# Mutations in a minibinder designed against an antitoxin SocA-like Panacea domain-containing protein

Target, antitoxin SocA-like Panacea domain-containing protein: MARIFEVAKYITERTGEVSAMKLQKLMYYAQAWSLVWEEEPLFPEDFQAWANGPVIPTLYARHRGMFKVSSSLFDDADSESLTQAERGNVDKVLAFYGDKTAQWLSNLTHQENPWLEARQGLPVGASSEAIIPQAALHEYYSSL

Starting minibinder: MEELKEFFYKKARKYLRQKGKFSEEQIEKAAKKGWKSFLKKVNFSEYSEEELKELAGEFALMVAWIFDKDDPEEVLKNDEDF

Computed backbone of the complex, before any changes:
């Protein structure tokens, strides 16, 4: 089972039903802060710099066509596979970002270097599948 | 309701036009399908007017996601909700 689905299961168990767009942003910050706090990614899958913020394409494929998702979308995954440290780190991310709207989180990513640099000056709204490097995440979020 | 519908169409048209690859006919059909789906999937009694506008904007963005990543003619033929 892909690691992103185990993490998404854990997040949605905590948030309850959440928009798919918000889930993508919560996954993004969970990865970014894992790179800062543990010097390791929470999952190996990459984010792409889509027009409306970072997106994991394989997670998108799972929720494609769904506005809201719940933990039942990830019933094939086991959130208990996360270590106690990983769960604690995700809990901290949820405590800080979890009450923000999907639009608020999307706007925040648009102001931060990892997404901006991956877009390299593309027009607003332009399609892109450019990868946001983990090194860029580590560098930027460590500097905050 | 009518203000929320106008808000949704405005957002959906904006996001779809920004992709630069859809006809105005496709944009209007996508917005219409999206609005119909929004009405089915969102329980308006659970939300304030301000929350509904935020959800409508987010839903309009999801419509543009789907049309950007899928074949727009196949999406428009499909009777399934967004």
């Amino acid at each position: 089972m892909a690691r992103i689905f185990e993490v998404a299961k854990y997040i949605t168990e905590r948030t309850g039903e959440v928009s798919a767009m918000k889930l993508q942003k919560l996954m993004y910050y969970a990865q970014a802060w894992s790179l800062v706090w543990e010097e390791e990614p929470l999952f190996p899958e990459d984010f792409q710099a889509w027009a409306n913020g970072p997106v994991i394409p394989t997670l998108y494929a799972r929720h494609r066509g769904m506005f809201k998702v719940s933990s039942s979308l990830f019933d094939d995954a086991d959130s208990e596979s996360l270590t106690q440290a990983e769960r604690g780190n995700v809990d901290k991310v949820l405590a800080f970002y979890g009450d923000k709207t999907a639009q608020w989180l999307s706007n925040l990513t648009h102001q931060e270097n990892p997404w901006l640099e991956a877009r390299q000056g593309l027009p607003v709204g332009a399609s892109s599948e450019a990868i946001i490097p983990q090194a860029a995440l580590h560098e930027y979020y460590s500097s905050l | 309701m009518e203000e929320l519908k106008e808000f949704f169409y405005k957002k959906a048209r904006k996001y779809l036009r920004q992709k630069g690859k859809f006809s105005e006919e496709q944009i209007e059909k996508a917005a219409k399908k999206g609005w119909k789906s929004f009405l089915k999937k969102v329980n308006f009694s659970e939300y304030s007017e301000e929350e509904l506008k935020e959800l409508a904007g987010e839903f309009a963005l999801m419509v543009a996601w789907i049309f950007d990543k899928d074949d727009p003619e196949e999406v428009l033929k499909n009777d399934e909700d967004f």

All structures and outcomes below were computed with a predictive model, and none was measured in an assay.

## 1. M62L

The binder's hold on the target was predicted to loosen when M62L was present. In the starting design, which served as the parent sequence, M62 in binder helix 3 lay against target F67. The leucine variant could not be placed reliably on the target. A shorter, branched side chain may fit that ring less well than flexible methionine.

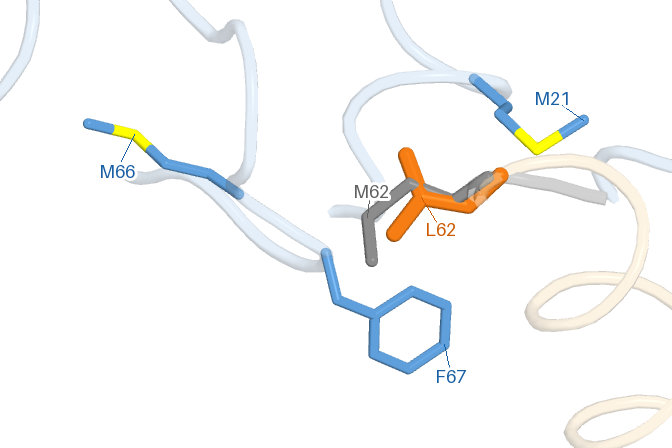
Close-up of M62L, with the old side chain in gray, the new one in orange and target M21, M66 and F67 in blue. Only one of the repeated predictions is pictured each time, with dashes for its possible hydrogen bonds; only those that persist from model to model count as bonds in the text.

## 2. E58Q

With E58Q, predicted binding weakened. Binder E58, in helix 3, had hydrogen-bonded to target S19 and rested against target M21, F67 and A102. No dependable binding arrangement emerged for the variant. Glutamine is nearly the same size as glutamate but neutral, which suggests that the carboxylate itself mattered.

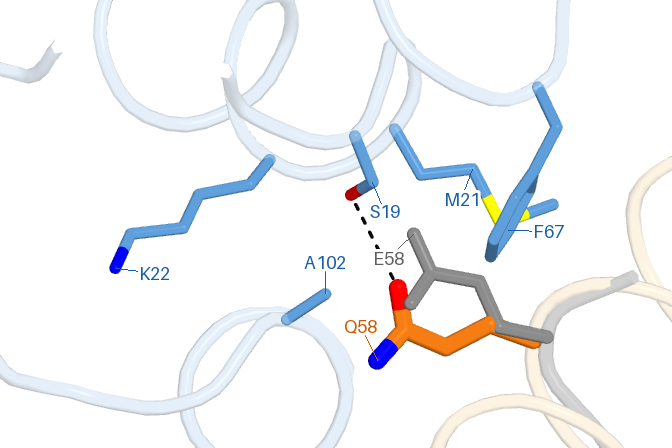
E58Q with target S19, M21, K22, F67 and A102.

## 3. W65F

After W65F, the modelled binder held the target more loosely than the parent sequence did. W65 in binder helix 3 had contacted target M21, V55, Y60 and H63. Phenylalanine kept all but H63 and added target W50 and N52. Binder E58 gained a hydrogen bond to the backbone of target A102 but lost contact with target M21. These mixed changes did not clearly explain the decline.

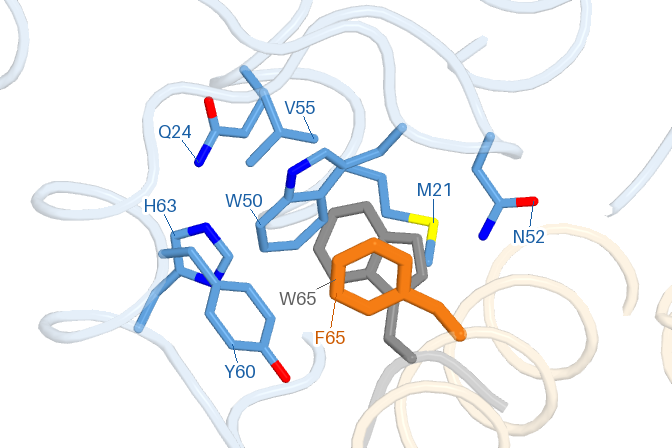
W65F with target M21, W50, N52, V55, Y60 and H63.

## 4. I66Y

For this binder, I66Y was predicted to be roughly neutral. I66 in binder helix 3 had only grazed target Y60 and G65. Tyrosine lay against target Y60, R64 and G65 and hydrogen-bonded to the target backbone at H63, G65 and M66. Binder E54 also gained a backbone hydrogen bond with target Q103. The added contacts brought no evident benefit, and the mutation was not retained.

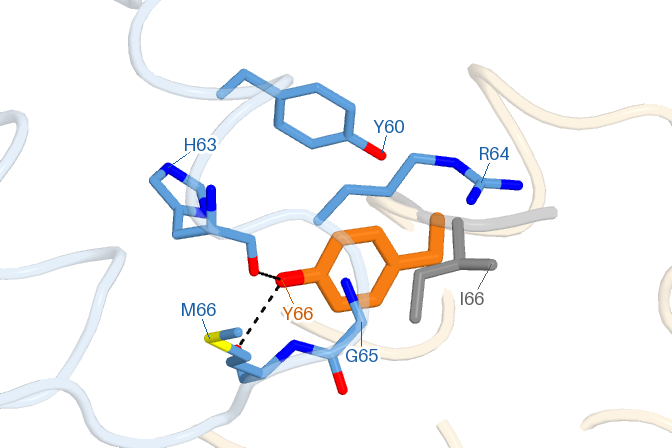
I66Y with target Y60, H63, R64, G65 and M66.

## 5. M62V

When M62V was present, the binder's computed hold slackened. The helix 3 methionine had touched target F67, whereas the valine variant had no well-defined position on the target. Valine is short and less suited to a helix. Together with M62L, this result suggested that the site favors a long, unbranched side chain.

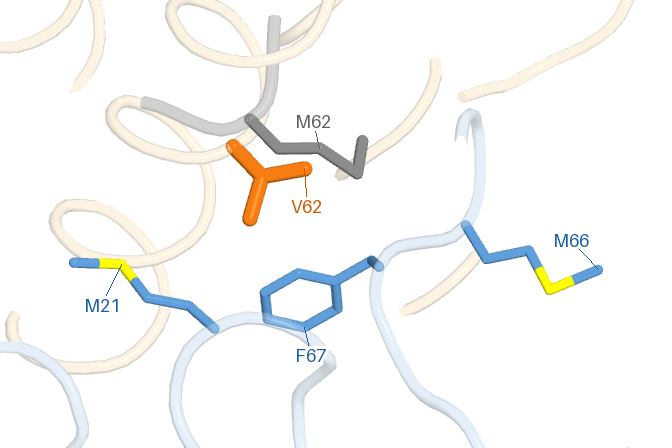
M62V with target M21, M66 and F67.

## 6. W65K

With W65K, predicted binding weakened sharply. The tryptophan in binder helix 3 had sat against target M21, V55, Y60 and H63, and the lysine variant yielded no trustworthy complex. A positive charge may be poorly tolerated here, perhaps because binder K69 lies just one helical turn away.

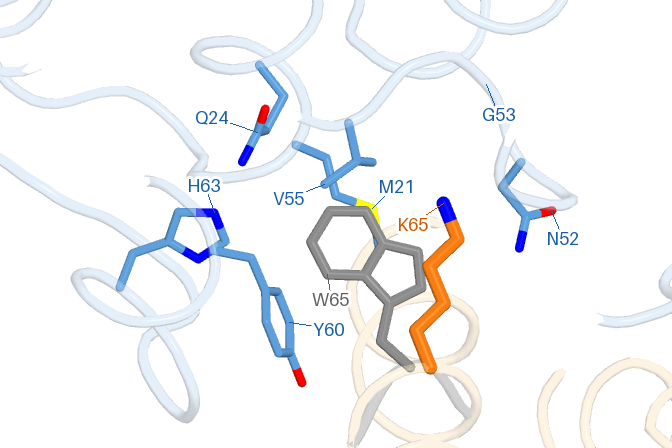
W65K laid onto the earlier design's pose, with target M21, V55, Y60 and H63.

## 7. F59M

After F59M, the binder was predicted to grip less tightly than the parent sequence. Both side chains at this helix 3 position contacted target F67, but in the variant binder E58 no longer touched target M21. A rigid aromatic ring may pair better with target F67 and help seat the neighboring glutamate.

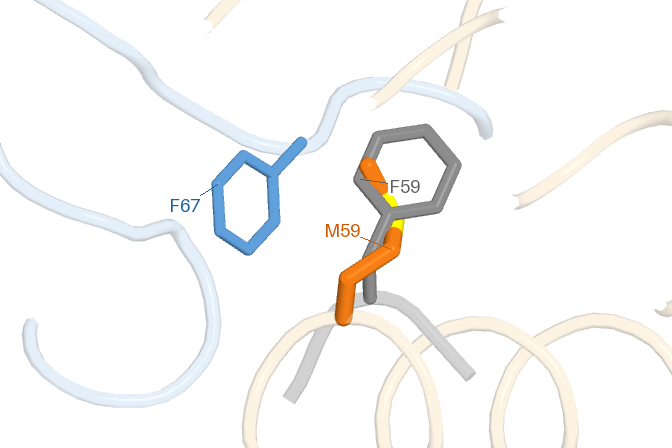
F59M with target F67.

## 8. E58D

For this binder, E58D hindered predicted binding. The variant's placement was too uncertain to show whether the helix 3 hydrogen bond to target S19 survived. Aspartate retains the negative charge but is one methylene shorter. Read alongside E58Q, this implied that reach mattered as well as charge.

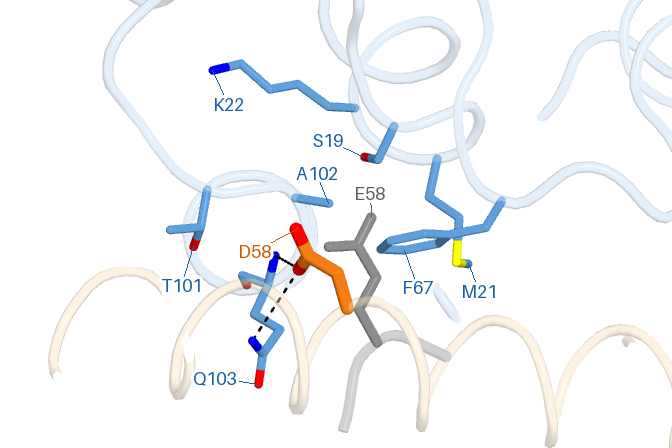
E58D with target S19, M21, K22, F67 and A102.

## 9. E58Y

The binder's hold was predicted to loosen greatly once E58Y was present. No reliable arrangement was obtained to compare with the glutamate's contacts at target S19, M21, F67 and A102. Tyrosine removes the charge and adds a bulky ring, so crowding may explain why it fared worse than glutamine or aspartate.

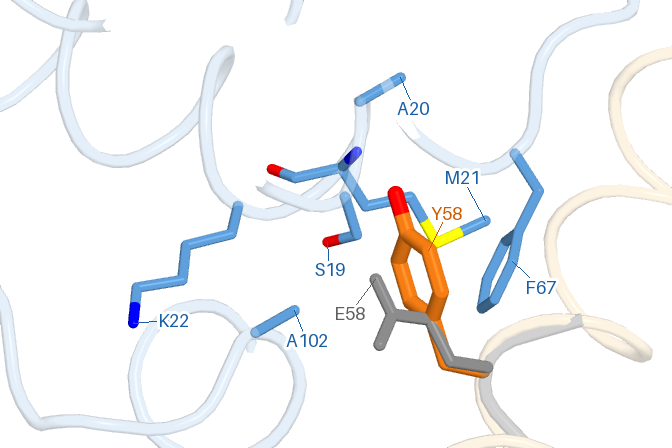
E58Y laid onto the earlier design's pose, with target S19, M21, K22, F67 and A102.

## 10. E54K

With E54K, computed binding weakened. E54 in binder helix 3 had rested against target T101 and hydrogen-bonded to it, while the lysine variant could not be positioned with confidence. Glutamate accepts hydrogen bonds, whereas lysine's charged amine donates them, so the reversal may have spoiled this polar contact.

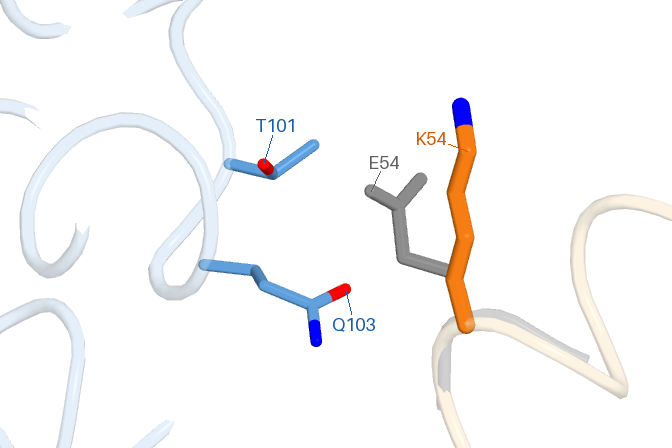
E54K with target T101 and Q103.

## 11. D81L

After D81L, the modelled binder held the target more tightly than the parent sequence did. D81, in the loop at the binder's C terminus, had made no consistent target contact. Leucine settled against target R64, and binder I66 gained contact with target G65. Arginine has a hydrocarbon stem beneath its charged tip, which may offer leucine a useful surface. D81L was carried forward into the parent sequence.

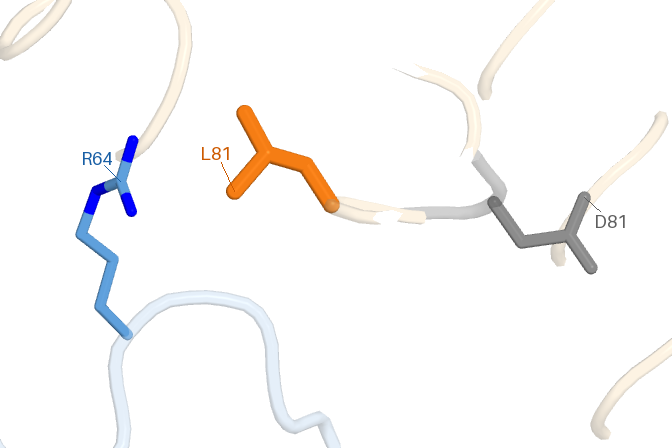
D81L with target R64, the old binder laid onto the new pose.

## 12. L61Y

For this binder, L61Y was predicted to hinder binding severely. L61 in binder helix 3 had fitted against target M21 and N52, and the tyrosine variant found no convincing position on the target. The larger ring and its polar hydroxyl may not have been accommodated in the space that leucine occupied.

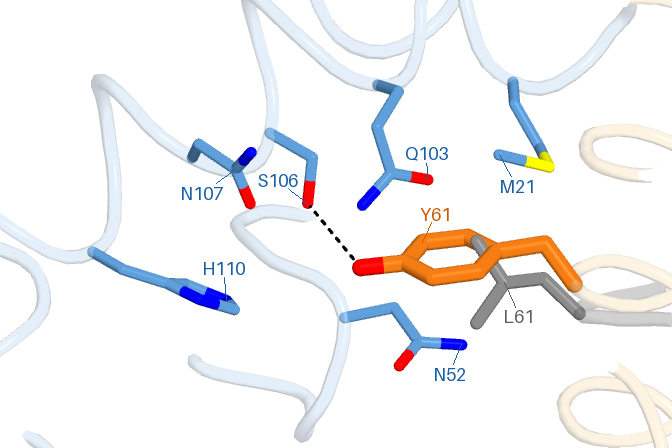
L61Y with target M21, N52, Q103, S106, N107 and H110.

## 13. V42I

When V42I was present, the binder's predicted hold tightened. In the parent sequence, binder loop residue V42 only brushed target F67, whereas isoleucine packed against the ring. The extra methylene probably closed a small gap while preserving valine's branched, nonpolar character. V42I joined D81L in the parent sequence.

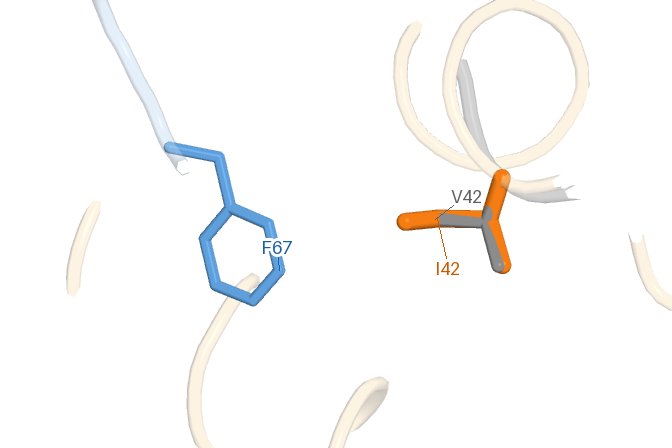
V42I with target F67.

## 14. K69M

With K69M, predicted binding fell steeply. K69 in binder helix 3 had lain along target W50 and Y60 and formed a salt bridge with target E129. Methionine preserved the aromatic contacts but not the salt bridge, and binder K19 lost its hydrogen bond to the backbone of target G125. Nonpolar contact alone appeared unable to replace the charge pair.

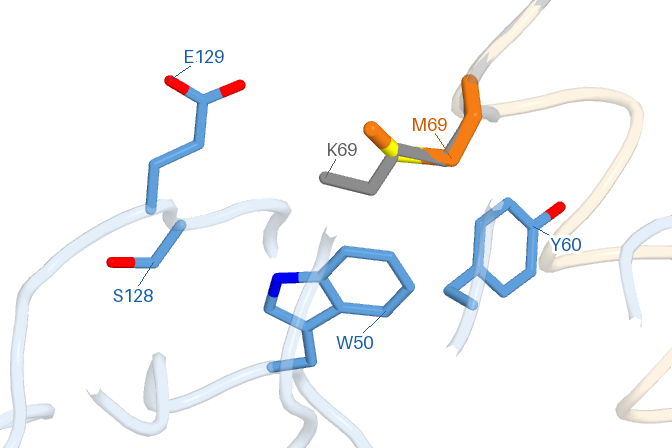
K69M with target W50, Y60, S128 and E129.

## 15. K69Y

After K69Y, the modelled binder held on far more loosely than the parent sequence. Tyrosine likewise kept target W50 and Y60 while giving up the salt bridge to target E129. Binder W65, D68 and F82 gained contacts with target Q24, W50 and G65, respectively. Meanwhile, binder K19 lost its bond to the backbone of target G125, and binder L81 left target R64. The similar results for methionine and tyrosine pointed to the importance of lysine's positive charge.

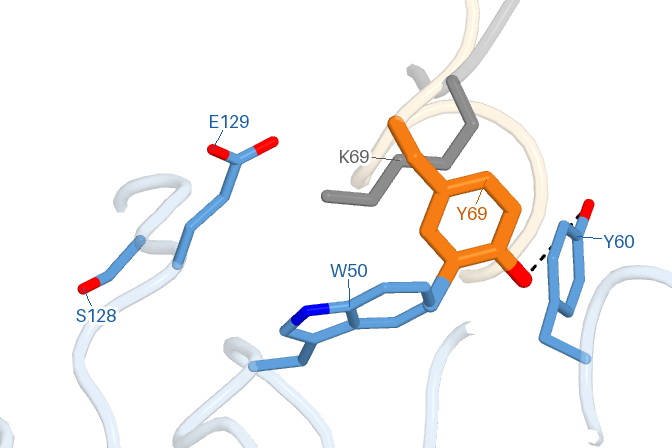
K69Y with target W50, Y60, S128 and E129.

## 16. W65E

For this binder, W65E greatly helped predicted binding. In the parent sequence, the helix 3 tryptophan contacted target M21, W50, V55, Y60 and H63, of which glutamate kept only W50 and Y60. Binder K69 also lost contact with target Y60. Farther along the interface, binder E54 came to rest against target Q103, gaining side-chain and backbone hydrogen bonds with it.

The reduced local packing did not explain the gain. Because phenylalanine and lysine were also smaller than tryptophan yet fared worse, negative charge was a likelier cause than size alone. Glutamate may have complemented nearby binder K69 or let the helix sit better against target Q103. W65E was added to the parent sequence.

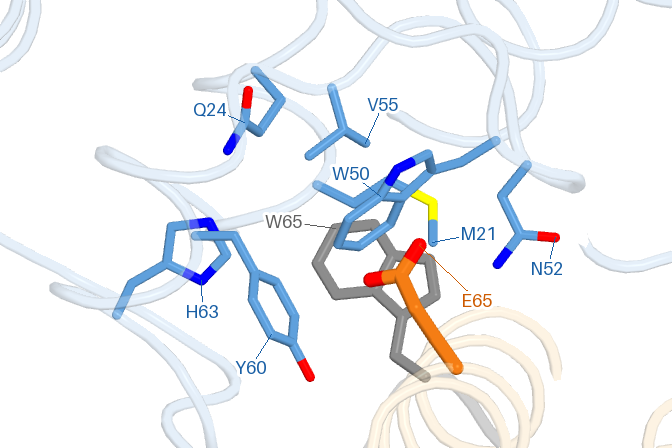
W65E with target M21, W50, V55, Y60 and H63.

## 17. I66L

The binder's hold was predicted to stay about the same when I66L was present. Isoleucine in helix 3 had made only glancing contact with target Y60 and G65, and leucine lay more fully against G65. Binder K69 regained target Y60, but binder K41 lost its hydrogen bond to the backbone of target G65. These changes may have offset one another, and the parent sequence was kept.

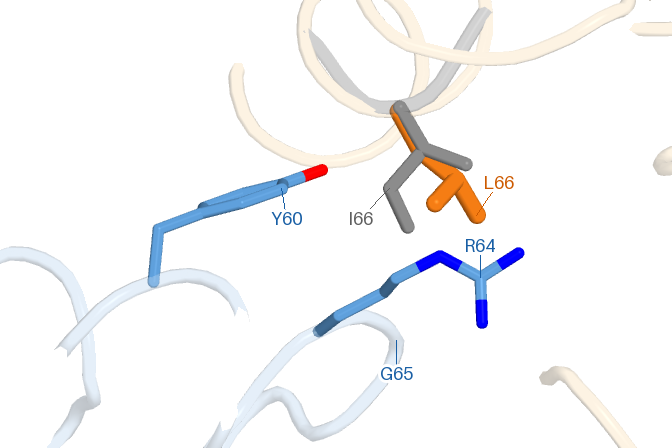
I66L with target Y60, R64 and G65.

## Final design and target preferences

The best design came from step 16 and carried V42I, W65E and D81L. Its interface was modelled with confidence, and its predicted binding was far better than that of the starting design.

Final sequence: MEELKEFFYKKARKYLRQKGKFSEEQIEKAAKKGWKSFLKKINFSEYSEEELKELAGEFALMVAEIFDKDDPEEVLKNDELF

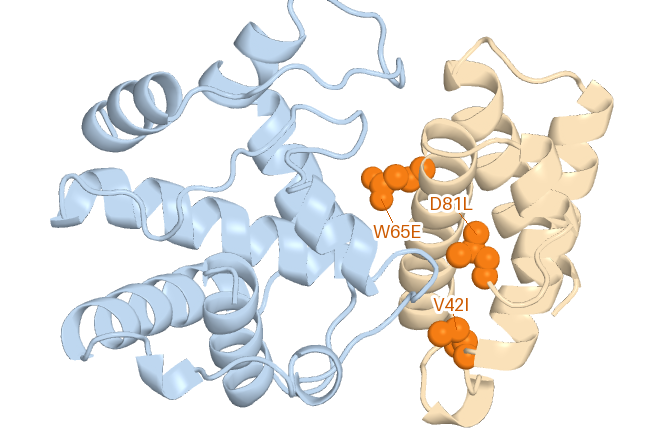
The whole final complex, with the target in pale blue, the binder in pale orange and the side chains that differ from the start as orange spheres.

The predictions favored an interface carried mainly by binder helix 3, with nonpolar side chains gathered around target F67. Binder I42, L55, F59 and M62 formed this cluster, and shape mattered within it: isoleucine was preferred to valine at 42, phenylalanine to methionine at 59, and methionine to leucine or valine at 62. Leucine also suited binder position 61, against target M21, N52 and Q103, and position 81, against target R64 and G65.

Around these contacts, the predictions favored specific charged residues. Glutamate was preferred at binder position 54, facing target T101 and Q103, at 58, reaching target S19, and at 65, beside target W50 and Y60. Lysine was preferred at binder position 69, where it lay against target W50, bonded to the backbone of target S128 and paired with target E129. Binder position 66 accepted tyrosine or leucine without clear benefit, so additional contacts were not in themselves a sign of a better design.

The changes most strongly disfavored by the predictions were tyrosine at binder position 58 or 61, lysine at 65, and an uncharged methionine or tyrosine at 69.